# Designing a minibinder against RsfS

The target is the ribosomal silencing factor RsfS from a Gammaproteobacteria bacterium. Its site combines a strand surface with neighboring helices and loops, and presents aromatic, aliphatic and acidic side chains.

Target sequence: MKTRDLLELSLSALNEVKGKDISCLEVSELTDLTDFMVIVTGNTIRQVRALADNLIVSAKRNDVKIIGVEGYSEGDWTLVDLGDLVVHIMLPEARKFYDLEKLWAIHLRADTDQDF

The binder has 94 residues and three helices, and starts from this sequence: SNRAFGLVAFVLVHNRKILTKLKEKLKEKEEEGSEEAKKEAEKLKKKIEVVKELLKEAEEVKEKLRSGEIESNEETMAYIMYLGISAQAVYNSN

Modelled complex:
């Protein structure tokens, strides 16, 4: 499946469960680990789980391999790794607290020098 | 709040992606077979071992947070960041 088709599939799955404030960032020029970062808000832990569930079901129906899922049971920040796309499903407070662009910049610029 | 859980989830995904990418690069160099490719393959094997250990440590932090053995505080979050930053630094190294 082409990356753009995966993105469209994923956005549709998130919208079906009424995911809020969907942000899509193309990161292929910043890292070779993935192409897109999608960030979506669920207002409750139950909605965060429902967003993750529908995304996973939709991906499986279209023969997309789920590389990994983290944070599902905790529920305030769930990550779904679909390979060329990583989806971050977050409560509003988690999304405000974490600055994901800053987090990515720190990790992408890390080198062998131990001065952090 | 359990802020450290979100951060360890991020680092687990991040370090697993690094590990996967290193293994893909290793396979490519092993298929090339030149003396330069062999030298690069040995570097990649060493990187893979370091990232595996960083990933194992992140998985242990996750379990300790779940059990309550450690708390979600600034020290714990700094350690989790260290595990992610170190894996990326290994990935970026020559």
């Amino acid at each position: 499946m082409k990356t753009r088709d995966l993105l469209e599939l994923s956005l549709s799955a998130l919208n079906e469960v009424k995911g809020k404030d969907i942000s899509c960032l193309e990161v292929s020029e910043l890292t070779d680990l993935t192409d897109f970062m999608v960030i979506v808000t669920g207002n409750t832990i139950r909605q965060v789980r429902a967003l993750a569930d529908n995304l996973i079901v939709s991906a499986k129906r279209n023969d997309v391999k789920i590389i990994g899922v983290e944070g599902y049971s905790e529920g305030d920040w769930t990550l779904v790794d679909l390979g060329d796309l990583v989806v971050h499903i977050m409560l509003p407070e988690a999304r405000k607290f974490y600055d994901l662009e800053k987090l990515w910049a720190i990790h992408l610029r890390a080198d062998t020098d131990q001065d952090f | 709040s359990n802020r450290a859980f979100g951060l360890v989830a991020f680092v687990l995904v991040h370090n697993r992606k690094i590990l996967t990418k290193l293994k893909e690069k290793l396979k490519e160099k092993e298929e090339e077979g030149s003396e330069e490719a062999k030298k690069e393959a040995e570097k990649l094997k060493k990187k893979i071992e370091v990232v595996k250990e960083l990933l194992k440590e992140a998985e242990e932090v996750k379990e300790k947070l779940r059990s309550g053995e450690i708390e979600s505080n600034e020290e714990t979050m700094a350690y989790i960041m260290y595990l992610g930053i170190s894996a990326q630094a290994v990935y970026n190294s020559n």

All structures and binding effects described here are inferred by computation, not measured. Each step alters the incumbent, the best design so far, and is compared with it. Substitutions are always in the binder.

## 1. G to Y at position 6

Changing G to Y at position 6 is predicted to be strongly deleterious. The glycine, in helix 1, only grazes target W77 and Y98, and the variant has no reliable binding pose. A bulky ring probably lacks room so close to the target. Glycine stays.

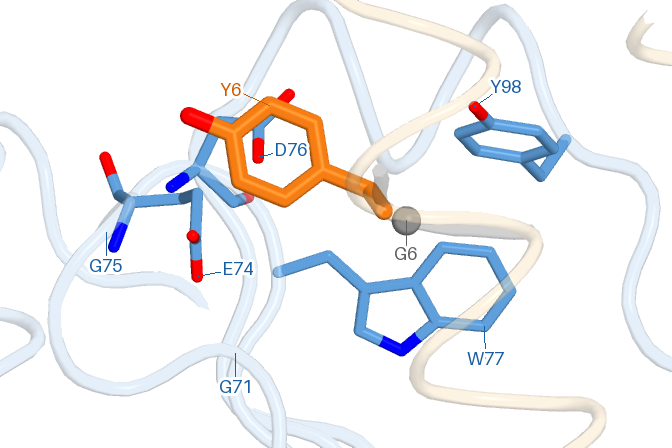
G to Y at position 6, overlaid on the earlier pose, with the old residue in gray, the new in orange, and target residues including E74, W77 and Y98 in blue. The close-ups each come from a single predicted structure, whose polar contacts are dashed; the discussion ignores those that don't recur across predictions.

## 2. K to M at position 21

The modelled interface deteriorates sharply with K to M at position 21. This helix 1 lysine lies at the fringe of target D32 and L33, and the methionine variant cannot be placed with confidence. A positive charge near the aspartate may matter, but so light a contact does not explain the size of the loss. Lysine is retained.

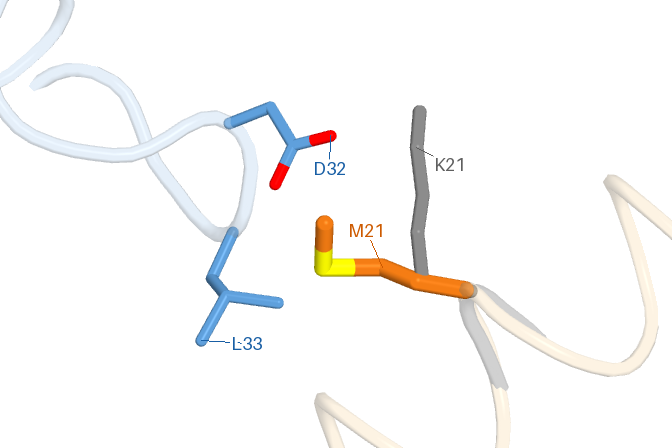
K to M at position 21, overlaid on the earlier pose beside target D32 and L33.

## 3. G to A at position 84

G to A at position 84 is predicted to strengthen binding. This helix 3 residue trades a faint contact with target H107 for one with L108. Elsewhere, binder F10 and H14 gain packing against target L108, and H14 also reaches target W104, while binder M81 and I85 lose target H107 and F116, respectively. Alanine favors helices more than glycine does, so the benefit may be indirect. The variant becomes the incumbent.

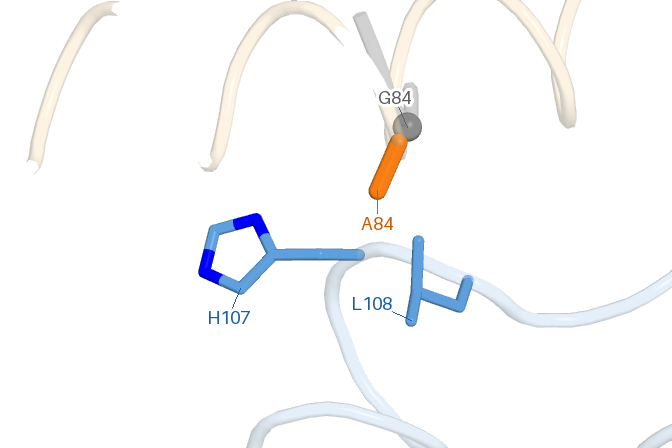
G to A at position 84, with target H107 and L108.

## 4. R to Q at position 3

R to Q at position 3 is predicted to destabilize the complex greatly. Near the start of helix 1, both residues rest against target F97 and make a backbone hydrogen bond to target Y98, so local contacts leave the result unexplained. The lost charge may contribute, as may shifts farther along, where binder F10 and H14 both lose target W104. The incumbent stands.

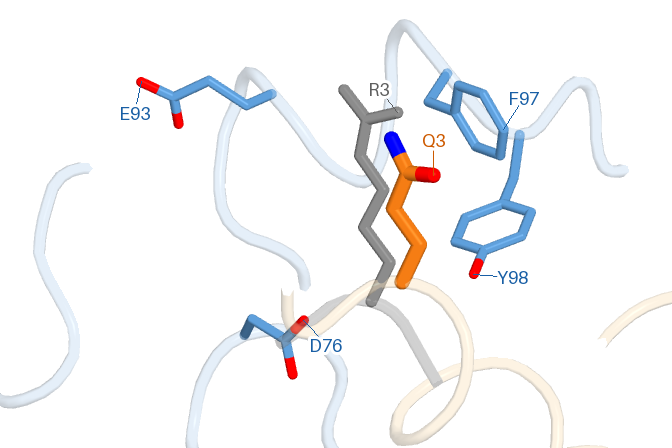
R to Q at position 3, with target D76, E93, F97 and Y98.

## 5. I to L at position 18 and Y to L at position 91

Together, I to L at position 18 and Y to L at position 91 are predicted to weaken binding severely. Both original residues touch target L33, and the tyrosine also packs against and hydrogen-bonds to target D32. No dependable pose emerges for the variant. Leucine cannot supply that side-chain bond, although either substitution could be responsible. Neither is kept.

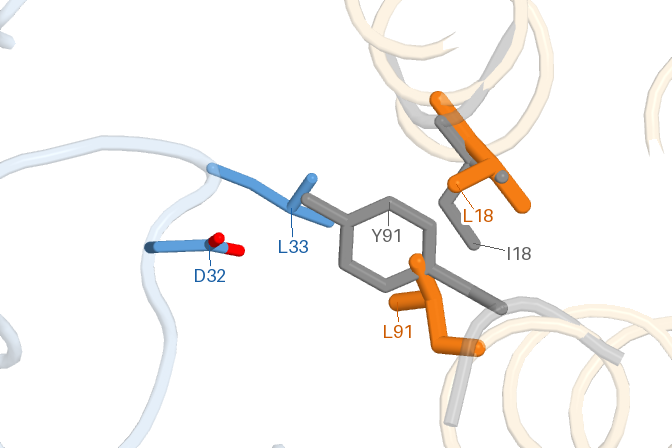
I to L at position 18 and Y to L at position 91, overlaid on the earlier pose near target D32 and L33.

## 6. R to K at position 3 and R to Y at position 66

With R to K at position 3 and R to Y at position 66, the modelled interface deteriorates markedly. Lysine preserves the contacts with target F97 and Y98. In helix 2, tyrosine replaces a salt bridge to target E74 with simple packing, and binder F10 and H14 again lose target W104. The missing charge pair is a plausible cost, but it is not tested alone. Both arginines stay.

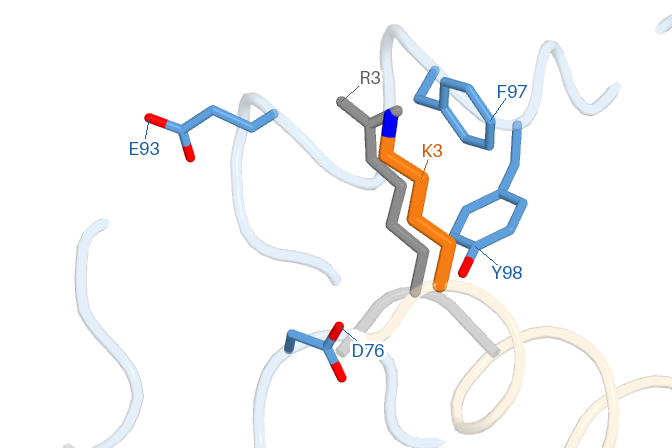
R to K at position 3, with target D76, E93, F97 and Y98.

## 7. M to D at position 81 and Y to W at position 91

Combining M to D at position 81 with Y to W at position 91 is predicted to be highly deleterious. In the incumbent, the methionine lies against target L103 and L108, and the tyrosine hydrogen-bonds to target D32. The variant's placement is uncertain. A carboxylate among leucines could be costly, as could exchanging the phenol for a larger indole. The pair is discarded.

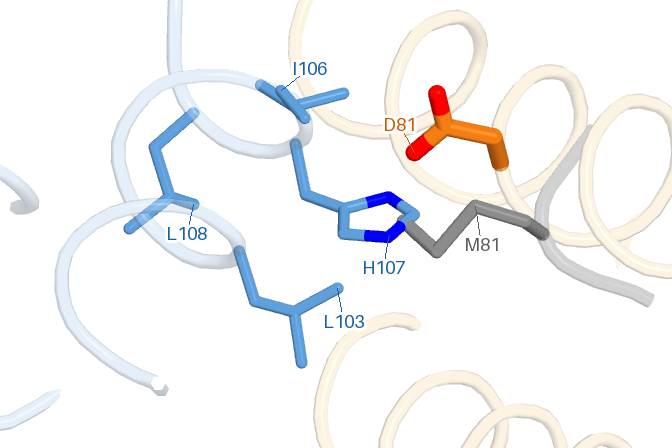
M to D at position 81, with target L103, I106, H107 and L108.

## 8. L to Y at position 7 and H to V at position 14

L to Y at position 7 plus H to V at position 14 is predicted to destabilize the complex severely. The leucine normally meets target W77 and Y98, and the histidine meets target W104 and L108. The variant lacks a convincing pose. Tyrosine might crowd the first patch, or valine might underfill the second. The incumbent is unchanged.

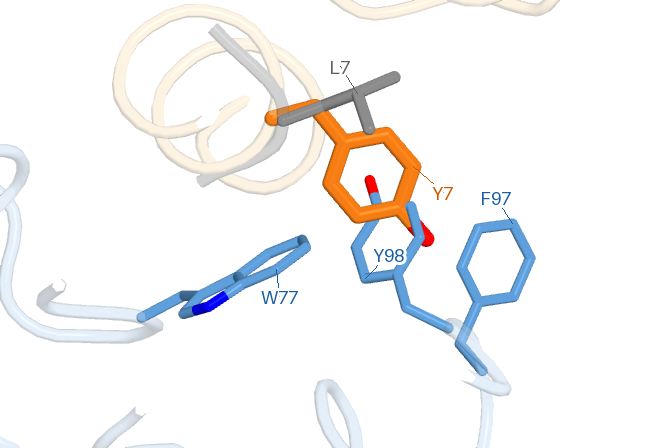
L to Y at position 7, overlaid on the earlier pose by target W77, F97 and Y98.

## 9. H to W at position 14

H to W at position 14 is predicted to be roughly neutral. The larger ring keeps target W104, gives up L108, and reaches L33, T34 and V86. Meanwhile, binder M81 loses target L108, and binder N92 loses its hydrogen bond to the target R109 backbone and its contact with A110. These losses may offset the broader packing. The substitution is not carried forward from this step.

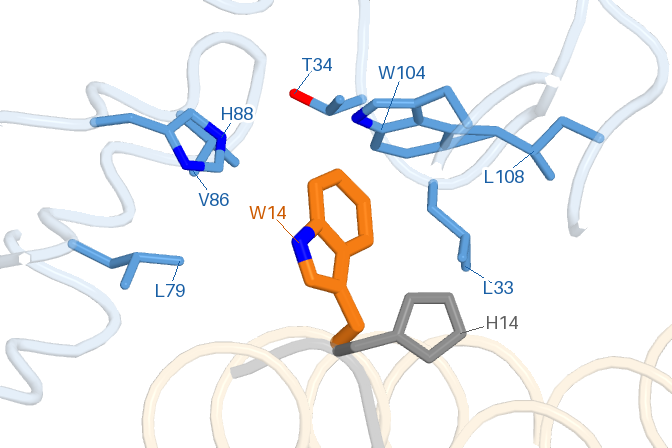
H to W at position 14, with target L33, T34, V86, W104 and L108.

## 10. R to I at position 3 and R to M at position 66

Binding is predicted to weaken greatly with R to I at position 3 and R to M at position 66. The first arginine contacts target F97 and Y98, and the second pairs with target E74. Their hydrophobic replacements yield no trustworthy pose. Removing two positive charges may suit this acidic target poorly, though the effects cannot be separated. Neither is adopted.

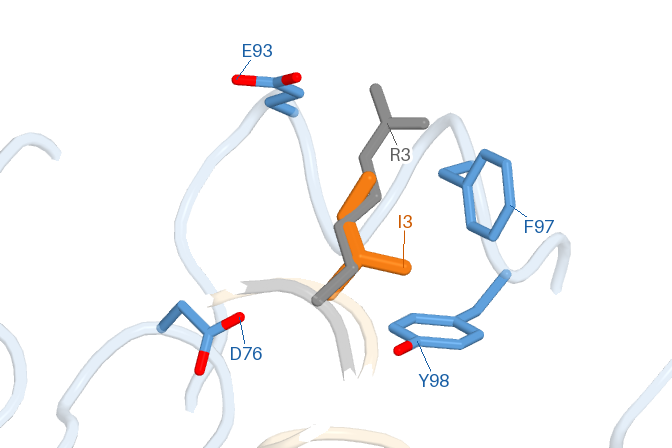
R to I at position 3, with target D76, E93, F97 and Y98.

## 11. H to K at position 14

H to K at position 14 is predicted to be very deleterious. Histidine sits against target W104 and L108, whereas lysine leaves the binding mode unresolved. Since tryptophan is tolerated here, this largely nonpolar patch seems to prefer a ring to a flexible, charged chain. The incumbent holds.

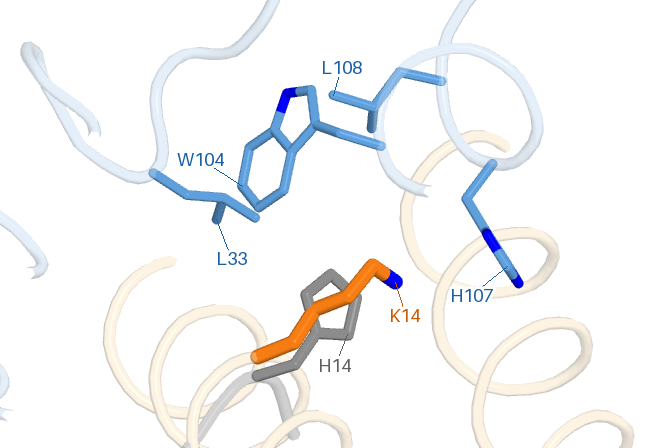
H to K at position 14, with target L33, W104, H107 and L108.

## 12. K to R at position 17 and N to T at position 94

The modelled interface deteriorates substantially after K to R at position 17 and N to T at position 94. Arginine retains the salt bridge to target D81 and the hydrogen bonds to the L33 and G83 backbones, but its packing shifts from target L33 and V86 to G83. At the binder's tail, position 94 loses target Q114, and its neighbor S93 loses target F116. Either change could account for the result, and both are dropped.

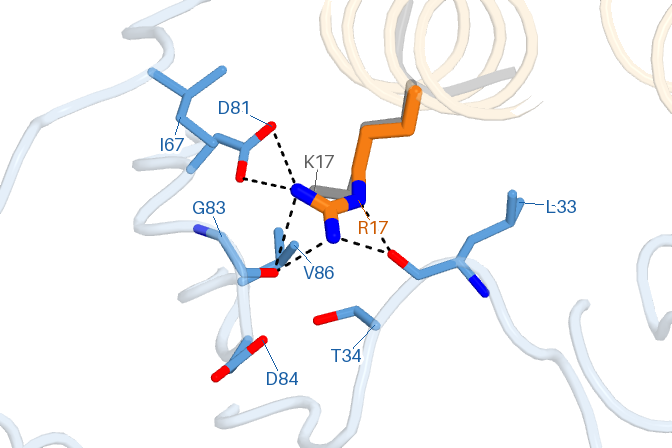
K to R at position 17, with target L33, D81, G83 and V86.

## 13. F to Y at position 10 and H to W at position 14

F to Y at position 10 with H to W at position 14 is predicted to strengthen binding greatly. Tyrosine keeps the phenylalanine's contacts with target W77, L79, H88 and L103, exchanges W104 and L108 for L100 and H107, and hydrogen-bonds to H107. Tryptophan spans target L33, T34, M37, V86, W104 and H107. Among other shifts, binder K25 gains a salt bridge to target D32, while binder M81 loses target L108.

Tryptophan alone is neutral in step 9, so tyrosine makes the difference in this background, plausibly through its hydroxyl. Whether it needs the tryptophan is not settled by this step. Both enter the incumbent.

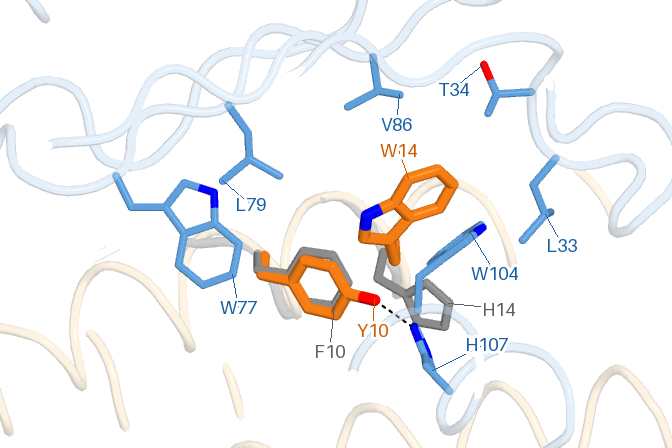
F to Y at position 10 and H to W at position 14, with target L33, W77, L79, V86, W104 and H107.

## 14. Y to F at position 10 and M to A at position 81

Y to F at position 10 and M to A at position 81 are jointly predicted to destabilize the complex strongly. Phenylalanine still covers target W77, L79 and H88, but loses L100, L103 and H107, including the hydrogen bond. Alanine lacks the methionine's contact with target L103. This fits a role for the hydroxyl, although the shorter side chain at position 81 may share the cost. The incumbent remains.

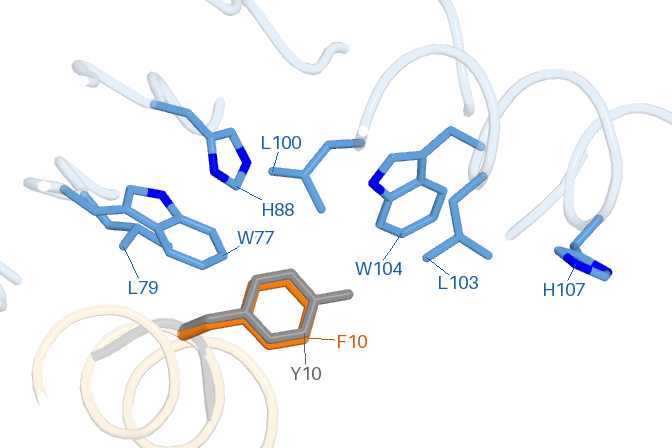
Y to F at position 10, with target W77, L79, H88, L100, L103 and H107.

## 15. K to P at position 17

K to P at position 17 is predicted to be severely deleterious. The lysine pairs with target D81, touches V86, and hydrogen-bonds to the L33 and G83 backbones. With proline, no credible pose is found. It offers neither the charge nor the hydrogen-bond donors and probably distorts helix 1, so lysine stays.

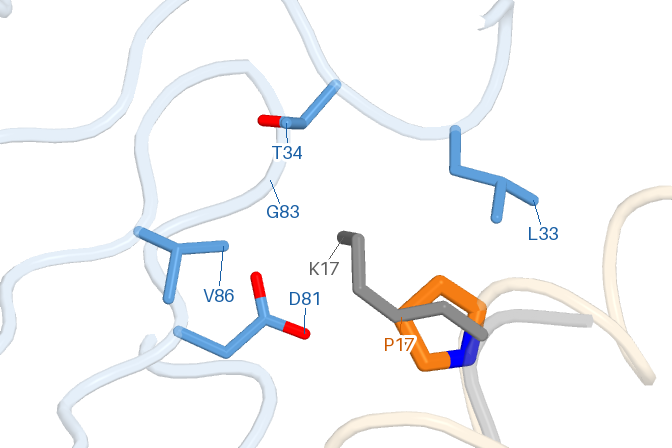
K to P at position 17, overlaid on the earlier pose near target L33, D81, G83 and V86.

## 16. F to Y at position 5

The modelled interface deteriorates with F to Y at position 5. Either ring in this helix 1 position lies against target E74, but the variant loses the salt bridge from binder R66 to that glutamate. Binder A89 also loses target D111 and T112. The hydroxyl may disturb the arrangement around the glutamate. Phenylalanine is kept.

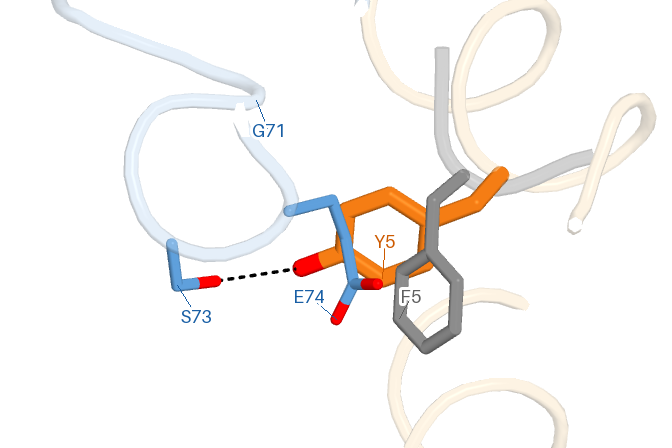
F to Y at position 5, with target G71, S73 and E74.

## 17. W to H at position 14 and A to G at position 84

Changing W to H at position 14 and A to G at position 84 is predicted to weaken binding sharply. Tryptophan's broad packing gives way to glancing contacts with target L33, H107 and L108. Glycine only brushes target H107, where alanine has packing and a backbone hydrogen bond. Both reversions plausibly loosen the fit, and neither is carried forward.

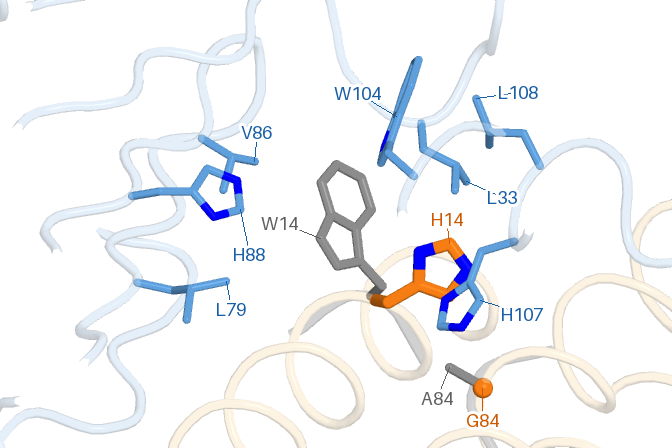
W to H at position 14 and A to G at position 84, with target L33, V86, W104, H107 and L108.

## 18. A to M at position 84 and V to I at position 90

The modelled interface is essentially unchanged in quality by A to M at position 84 and V to I at position 90. Methionine touches target L103 as well as H107, but lacks alanine's backbone hydrogen bond. Binder Q88 gains a hydrogen bond to target H107 and loses contact with L108, while position 90 makes no lasting target contact in either design. The exchanges may balance out, and the incumbent is retained.

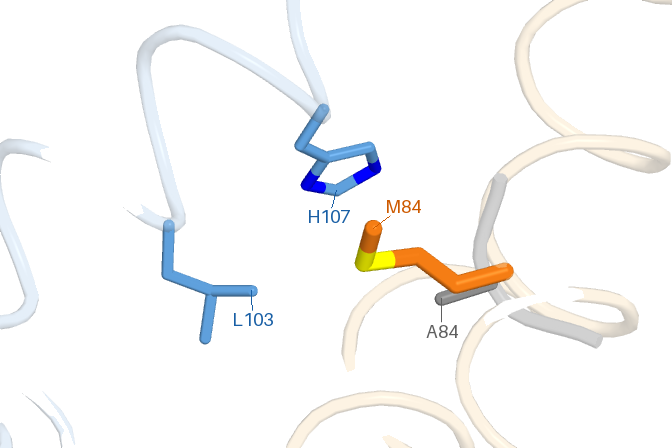
A to M at position 84, with target L103 and H107.

## What the target wants from a binder

The best design comes from step 13 and is predicted to bind far more strongly than the start. It carries F to Y at position 10, H to W at position 14 and G to A at position 84.

Final sequence: SNRAFGLVAYVLVWNRKILTKLKEKLKEKEEEGSEEAKKEAEKLKKKIEVVKELLKEAEEVKEKLRSGEIESNEETMAYIMYLAISAQAVYNSN

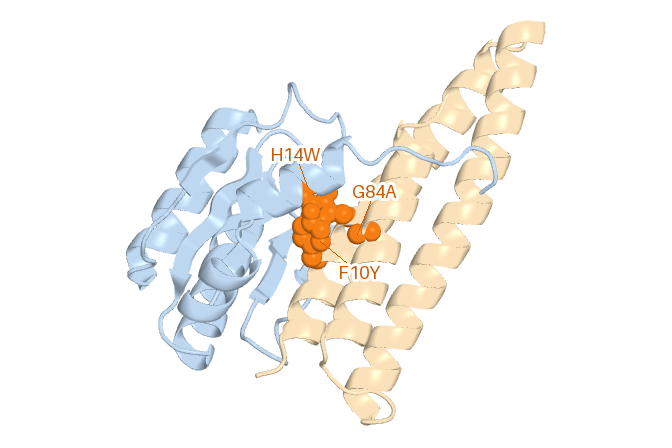
The final complex, with the target in pale blue, the binder in pale orange, and side chains that differ from the start as orange spheres.

The predictions favor an aromatic center on binder helix 1. Tyrosine at position 10 covers target W77, L79 and H88 while hydrogen-bonding to H107, and tryptophan at position 14 extends the packing toward target L33 and V86. Around this center, the preferred design meets acidic groups with basic ones: binder K17 pairs with target D81, binder R66 with target E74, binder K25 with target D32, and binder R16 and K62 with target E70. Positions 16, 25 and 62 are not tested directly. Single substitutions also support keeping binder R3, F5, G6 and K21.

On helix 3, the predictions favor alanine over glycine at position 84, where methionine also appears tolerated. They keep a hydrophobic side chain at position 81 against target L103 and a hydrogen-bonding tyrosine at position 91 against target D32, although the evidence for both comes from paired substitutions.

They disfavor bulk at position 6, lysine at position 14, proline at position 17 and removal of the tested positive charges. Even conservative changes need checking, since an added hydroxyl is predicted to help at position 10 alongside the tryptophan, but to hurt at position 5.